Researcher: The target is a CENP-V/GFA domain-containing protein from Rhodospirillales.

Target sequence: MKLLRSRLKMTTKGKCLCGAIEVTSDEKPDQIIACYCESCQKACGGGASFNIIKTDEGARLSKGETKIYNDTADSGNSLERHFCGMCGSPIFSVTTAYPGLKIWKAGLFSDIDGLEVITNIWCDSAPSWSTINHSIPSHGKSRQ

Starting minibinder: NSEEEEFEREVERLAEEAPSMSKEELQERVRRLIRRVKNSGLSQSALRRLLTALVIIHAKHESQ

Modeller: Nothing here has been measured; all structures and binding effects are computed predictions.

Researcher: What does Arg31→Trp + Thr52→Asn do to the starting binder, our first template?

Modeller: Predicted affinity is about unchanged, and only improvements replace the template. On binder helix 2, Trp31 still lies against target Pro99 and hydrogen-bonds to the Thr96 backbone, but trades a bond to Asn77 for one to the Ala97 backbone. On helix 3, Asn52 adds a hydrogen bond to target Gln31. Packing lost elsewhere may offset that gain.

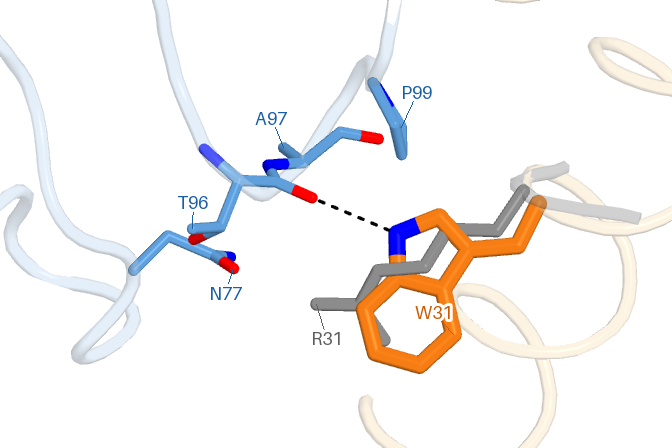
Arg31→Trp beside target Asn77, Thr96, Ala97 and Pro99, with the old side chain gray, the new one orange and target residues blue. Throughout, dashed lines are the polar contacts of just the one model drawn; only those that persist from model to model count as bonds in the text.

Researcher: And Ile34→Val + Ile56→Lys + Gln64→Leu?

Modeller: This is a poorer predicted binder. The binder shifts, and its terminal Leu64 settles among target Ile33, Tyr98 and Ile121. However, the shorter Val34 loses target Tyr98 and Pro99, while Lys56 leaves target Ile33, Ile118 and Thr119, a largely nonpolar patch that probably suits a charge badly.

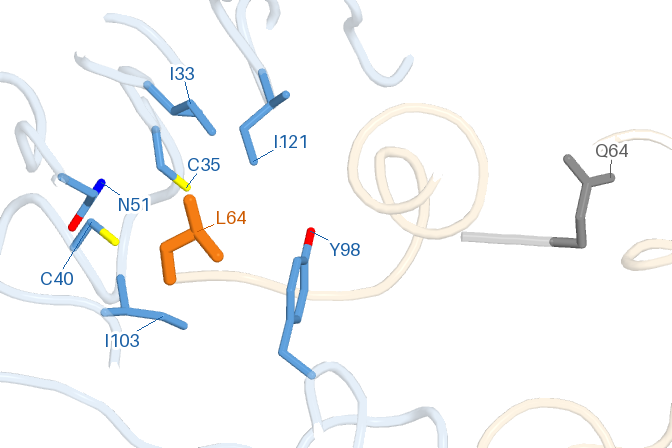
Gln64→Leu among target Ile33, Tyr98 and Ile121, with the old binder overlaid on the new pose.

Researcher: What about Ile34→Met + Ala59→Ile?

Modeller: Predicted affinity falls sharply. Met34 keeps target Tyr98 and Leu101 but loses Pro99, and Ile59 on helix 3 meets target Ile121 as alanine did. Branched isoleucine may fit that helical site poorly, though the contacts hardly explain so large a drop.

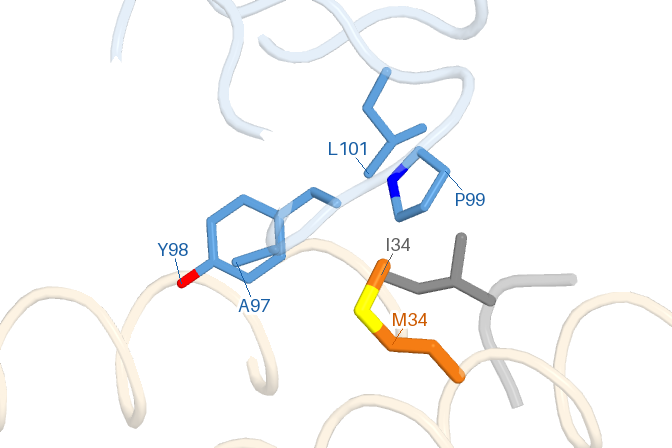
Ile34→Met near target Tyr98, Pro99 and Leu101.

Researcher: How does Gln44→Asn + Ser45→Asp fare?

Modeller: It is computed to be unfavorable. At the start of helix 3, the shorter Asn44 scarcely reaches target Glu27. Position 45 loses its backbone hydrogen bond to that glutamate and brings a negative charge near target Asp30, suggesting repulsion.

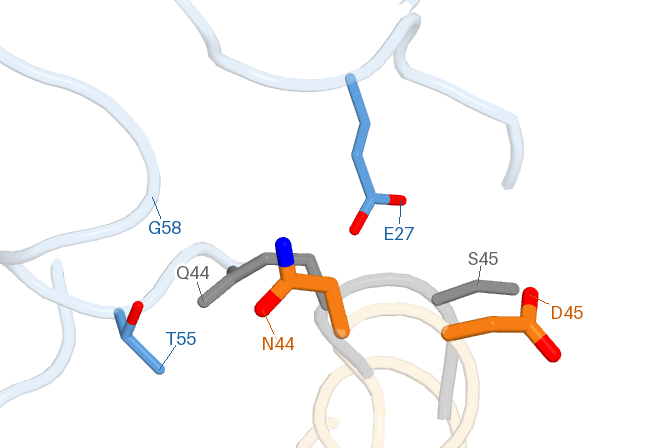
Gln44→Asn + Ser45→Asp beside target Glu27, Thr55 and Gly58.

Researcher: What happens with Arg35→Leu + Ser45→Asn + Ala59→Phe?

Modeller: It is expected to be a much weaker binder. Leu35 still touches target Pro99, Asn45 keeps the backbone bond to target Glu27, and Phe59 reaches target Tyr98 as well as Ile121. Binder Gln27 loses target Ala97, but no contact clearly accounts for the result.

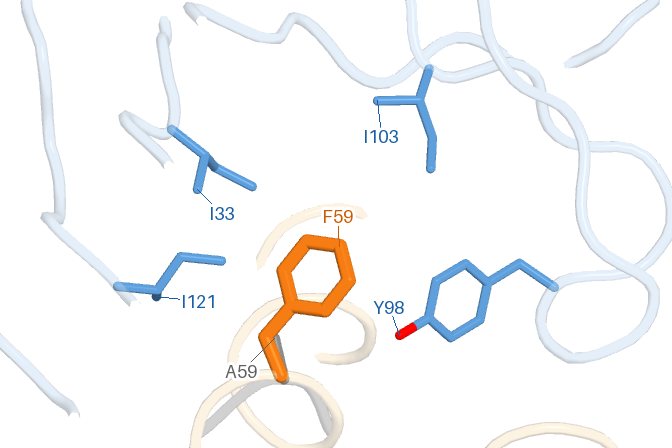
Ala59→Phe among target Ile33, Tyr98, Ile103 and Ile121.

Researcher: And Arg48→Lys + Val55→Ala + Gln64→Glu?

Modeller: These edits are predicted to impair binding severely, and the binder cannot be placed reliably. In the template, Arg48 forms salt bridges with target Glu27 and Asp30, and Val55 rests against target Ile53 and Tyr98. Alanine would cover less of that hydrophobic surface, which is one possible cause.

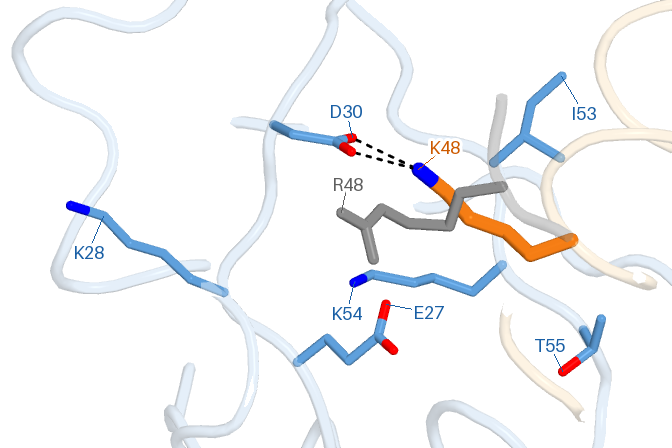
Arg48→Lys with target Glu27, Asp30 and Lys54.

Researcher: What does Ser45→Tyr + Thr52→Trp + His58→Ile give?

Modeller: A far poorer predicted binder, whose position on the target is uncertain. Large rings replace small side chains facing target Glu27 and Ile33 and might crowd them. Isoleucine also cannot supply the hydrogen bond that binder His58 makes to target Tyr98.

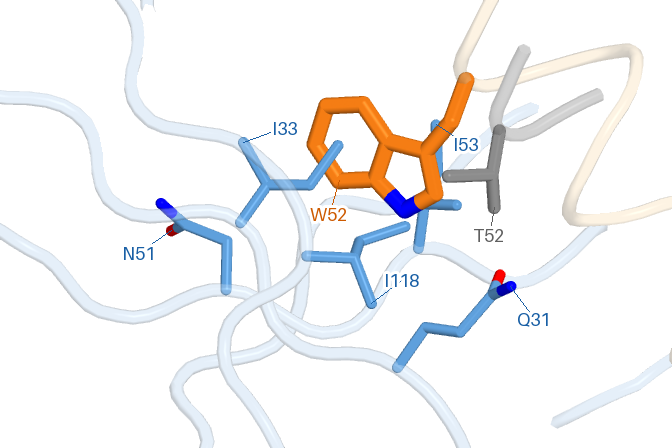
Thr52→Trp with target Gln31, Ile33, Ile53 and Ile118.

Researcher: How about Lys38→Leu + Arg48→Tyr + Val55→Leu?

Modeller: The combination is computed to be strongly unfavorable. Leu38 on helix 2 gives up the salt bridge to target Glu57, and Tyr48 exchanges arginine's salt bridges for hydrogen bonds to target Thr55. Binder Leu55 keeps valine's partners, but neighboring Ile56 loses target Ile33 and Ile118, so the added bulk may unseat helix 3.

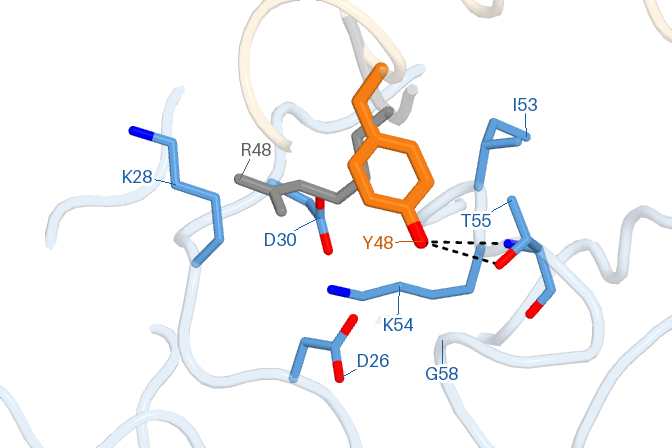
Arg48→Tyr near target Asp30, Lys54 and Thr55.

Researcher: And Arg48→Ala + Lys60→Ala?

Modeller: Predicted affinity rises, and this variant becomes the template. Ala48 gives up the salt bridges to target Glu27 and Asp30, but also removes a positive charge beside target Lys54. Ala60 still touches target His139, and binder Thr52 gains target Ile53. Less repulsion and bulk may let helix 3 sit better, although neither edit can be credited alone.

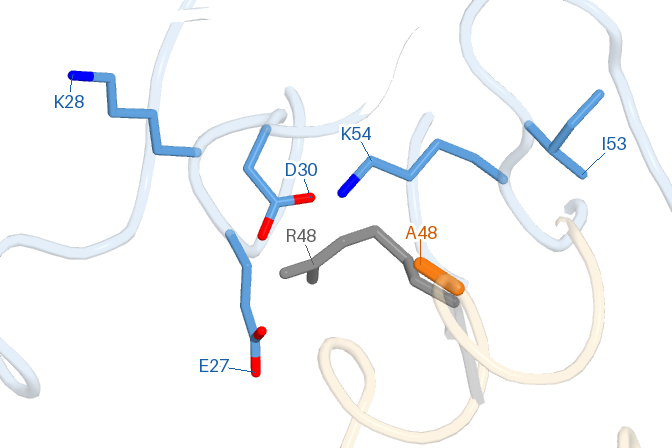
Arg48→Ala near target Glu27, Asp30, Ile53 and Lys54.

Researcher: On that template, what does Val55→Glu + Ile56→Leu + His58→Ile do?

Modeller: Predicted affinity falls steeply, and no dependable pose emerges. Glutamate puts a charge where valine met target Ile33, Ile53 and Tyr98, which is probably costly to bury. The other edits reshape the side chain facing target Ile118 and remove histidine's bond to target Tyr98.

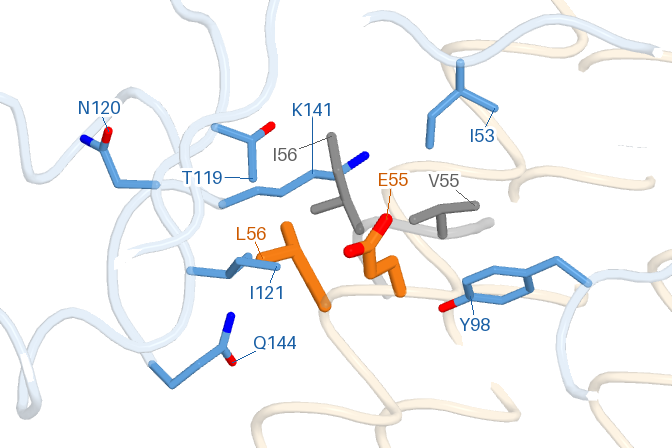
Val55→Glu + Ile56→Leu with target Ile53, Tyr98, Thr119 and Ile121.

Researcher: What about Lys38→Arg + Leu47→Ile + Glu62→Pro?

Modeller: It is computed to be roughly neutral, so the template stays. Arg38 remains against target Gly100 and adds Leu101 and a salt bridge to Glu57. Ile47 only grazes target Thr55, as leucine did. Proline may fray the end of helix 3, where Ser63 loses target Trp122, canceling any benefit.

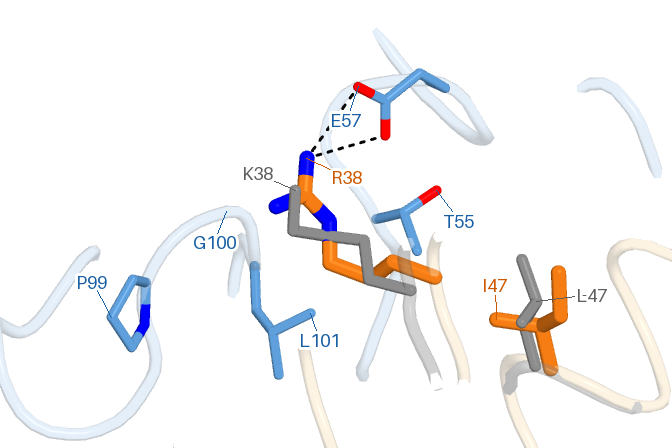
Lys38→Arg + Leu47→Ile beside target Thr55, Glu57, Gly100 and Leu101.

Researcher: And Lys38→Glu + Arg49→Val + Ile56→Asp?

Modeller: This is expected to be a far weaker binder, with no trustworthy placement. Arg49 only brushed target Gln31, so the new acids are likelier causes. Asp56 would face target Ile33 and Ile118, and Glu38 could repel target Glu57.

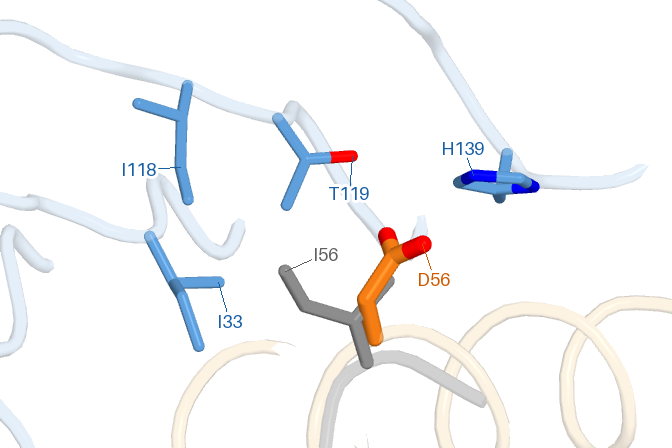
Ile56→Asp overlaid on the template's pose, near target Ile33, Ile118 and Thr119.

Researcher: How does Leu47→Ile + Ala48→Val + Ala59→Pro fare?

Modeller: It is predicted to impair binding greatly. Binder positions 47 and 48 remain marginal contacts, while Pro59 moves from target Ile121 to Ser142. The pose changes, forming new salt bridges but separating binder Ile34 from target Leu101 and binder Ile56 from target Ile118. Proline lacks the backbone hydrogen a helix uses for bonding and plausibly distorts helix 3.

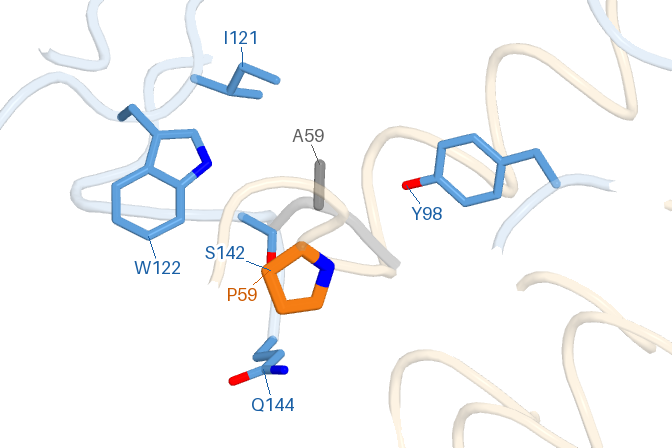
Ala59→Pro with target Ile121, Trp122 and Ser142.

Researcher: What comes of Arg31→Glu + Gln44→Tyr + Ala60→Glu?

Modeller: A much poorer predicted binder, too uncertainly placed to read new contacts. Template Arg31 hydrogen-bonds to target Asn77 and the Thr96 backbone, and glutamate's side chain cannot act as the same kind of donor. Tyr44 could also disturb glutamine's bond to target Thr55. The effect of Glu60, by target His139, is unclear.

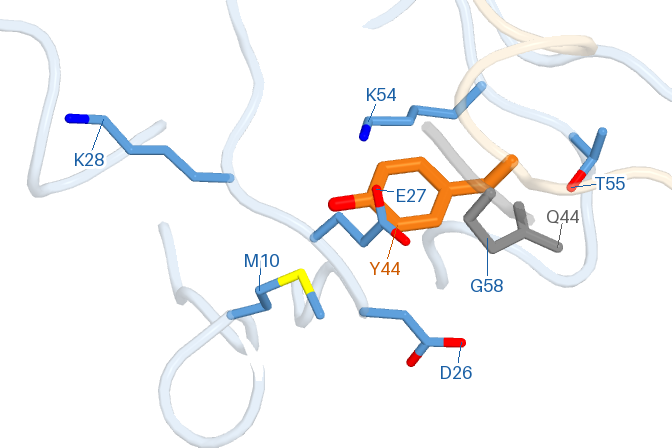
Gln44→Tyr overlaid on the template's pose, near target Glu27, Thr55 and Gly58.

Researcher: And Val30→Ile + Leu47→Lys + Ala59→Gln?

Modeller: These edits are predicted to improve binding, and all three join the template. Gln59 keeps alanine's contact with target Ile121 and adds hydrogen bonds to Tyr98 and Trp122, aromatic residues that both carry a polar group. Lys47 rests on target Thr55, which leucine hardly reached, and Ile30 on helix 2 stays against target Tyr98. The new bonds are a plausible reason, but no variant isolates them.

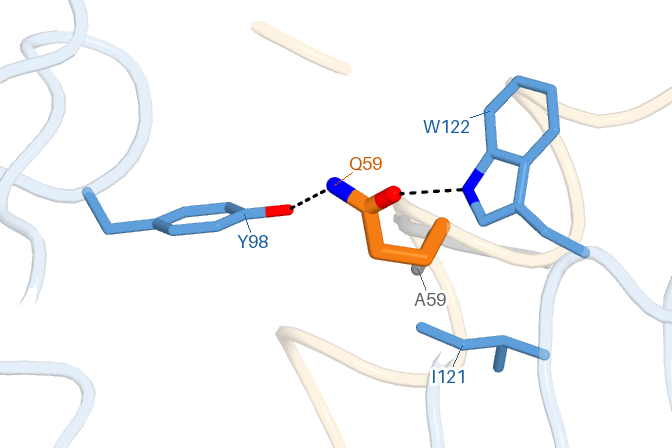
Ala59→Gln beside target Tyr98, Ile121 and Trp122.

Researcher: From there, what does Ile34→Met + Lys38→Glu + Ser45→Asp do?

Modeller: It is computed to be highly unfavorable. Met34 retains target Tyr98 and Leu101, but Glu38 withdraws from target Gly100 and Leu101. Asp45 loses the backbone bond and sits near target Glu27 and Asp30, again suggesting repulsion between acids. Binder Gln27 also lets go of target Asn77 and Ala97.

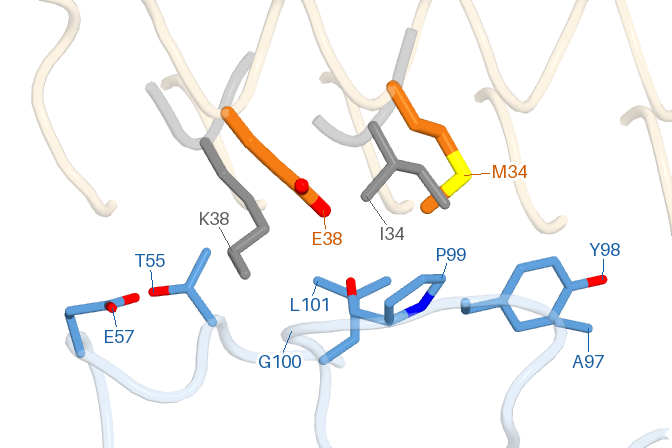
Ile34→Met + Lys38→Glu near target Glu57, Tyr98, Gly100 and Leu101.

Researcher: How about Glu16→Arg + Arg31→Gln + Leu51→Ala?

Modeller: Predicted affinity holds about level, and the template is kept. Position 16, on helix 1, has no lasting target contact either way. Binder Gln31 loses target Asn77 but bonds to the backbone of Thr96 and Ala97, perhaps compensating as binder Gln27 releases that alanine. Ala51 still reaches target Leu101 despite its smaller size.

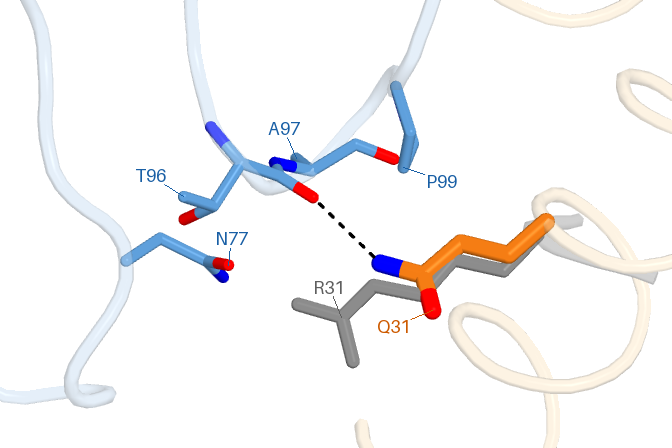
Arg31→Gln beside target Asn77, Thr96, Ala97 and Pro99.

Researcher: And Lys38→Gln + Arg49→Pro + Ile56→Leu?

Modeller: It is expected to be a much weaker binder. Gln38 swaps packing on target Gly100 and Leu101 for a hydrogen bond to the Gly100 backbone. Pro49 nearly loses target Gln31 and may disrupt helix 3. Leu56 keeps target Ile33 and Thr119 but misses Ile118.

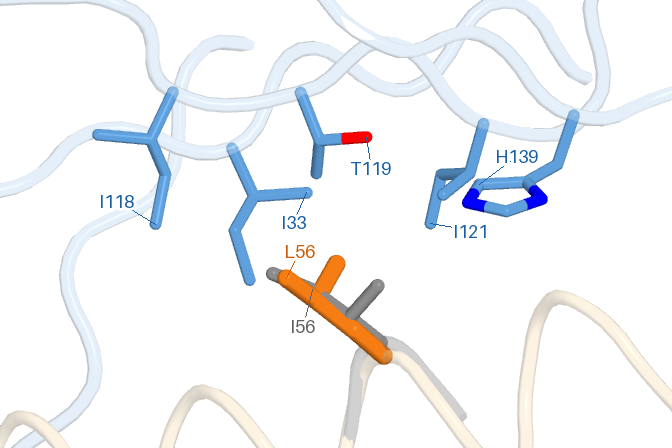
Ile56→Leu among target Ile33, Ile118 and Thr119.

Researcher: What about Gln27→Met + Lys38→Glu + Ile56→Leu?

Modeller: Predicted affinity falls a long way. Met27 touches target Ala97 without glutamine's hydrogen bonds, and Glu38 reverses a charge and loses target Leu101. Leu56 again misses target Ile118, suggesting that shape matters there as well as hydrophobicity, though the other edits could explain the drop.

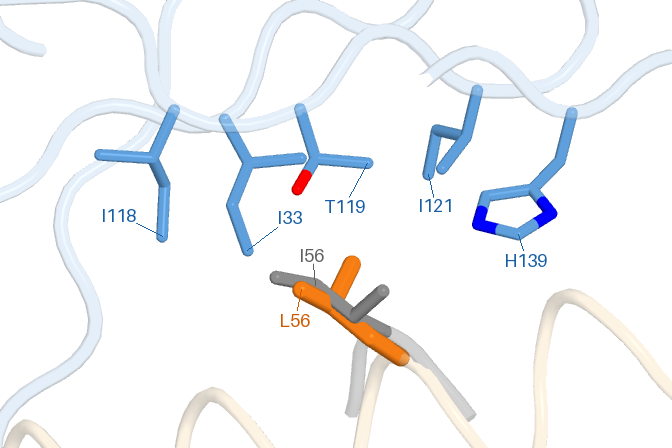
Ile56→Leu with target Ile33, Ile118, Thr119 and His139.

Researcher: Which design comes out best overall?

Modeller: The template carrying Val30→Ile + Leu47→Lys + Arg48→Ala + Ala59→Gln + Lys60→Ala. It is a far better predicted binder than the starting design, and its interface is modelled with confidence.

Final sequence: NSEEEEFEREVERLAEEAPSMSKEELQERIRRLIRRVKNSGLSQSAKARLLTALVIIHQAHESQ

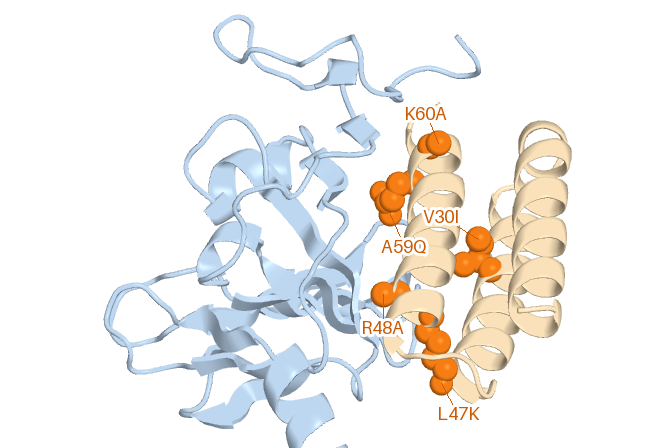
The final complex, with the target pale blue, the binder pale orange and side chains that differ from the start as orange spheres.

Researcher: So what does this target want from a binder?

Modeller: Edits always come in groups here, so preferences at single positions are inferences. The predictions favor a hydrophobic center built from helices 2 and 3. Binder Ile30 and Ile34 cover target Tyr98, with Ile34 also reaching target Leu101, while binder Thr52, Val55 and Ile56 cover target Ile33, Ile53 and Ile118. Every variant replacing binder Ile34, Val55 or Ile56 is a poorer predicted binder, even when the replacement is similar.

Around that center, they favor hydrogen-bonding side chains: binder Gln27 and Arg31 toward target Asn77, Thr96 and Ala97, binder His58 toward target Tyr98, and binder Gln59 toward target Tyr98 and Trp122. Glutamine and tryptophan also appear tolerated at binder position 31. Elsewhere on the binder, they favor lysine or arginine at 38, Gln44 and Ser45 left in place, lysine at 47, and alanine at 48 and 60.

They disfavor acids at binder positions 38 and 45, near the target's own acids, as well as charges at 55 or 56, large nonpolar residues at 59, and proline within helix 3 at 49 or 59.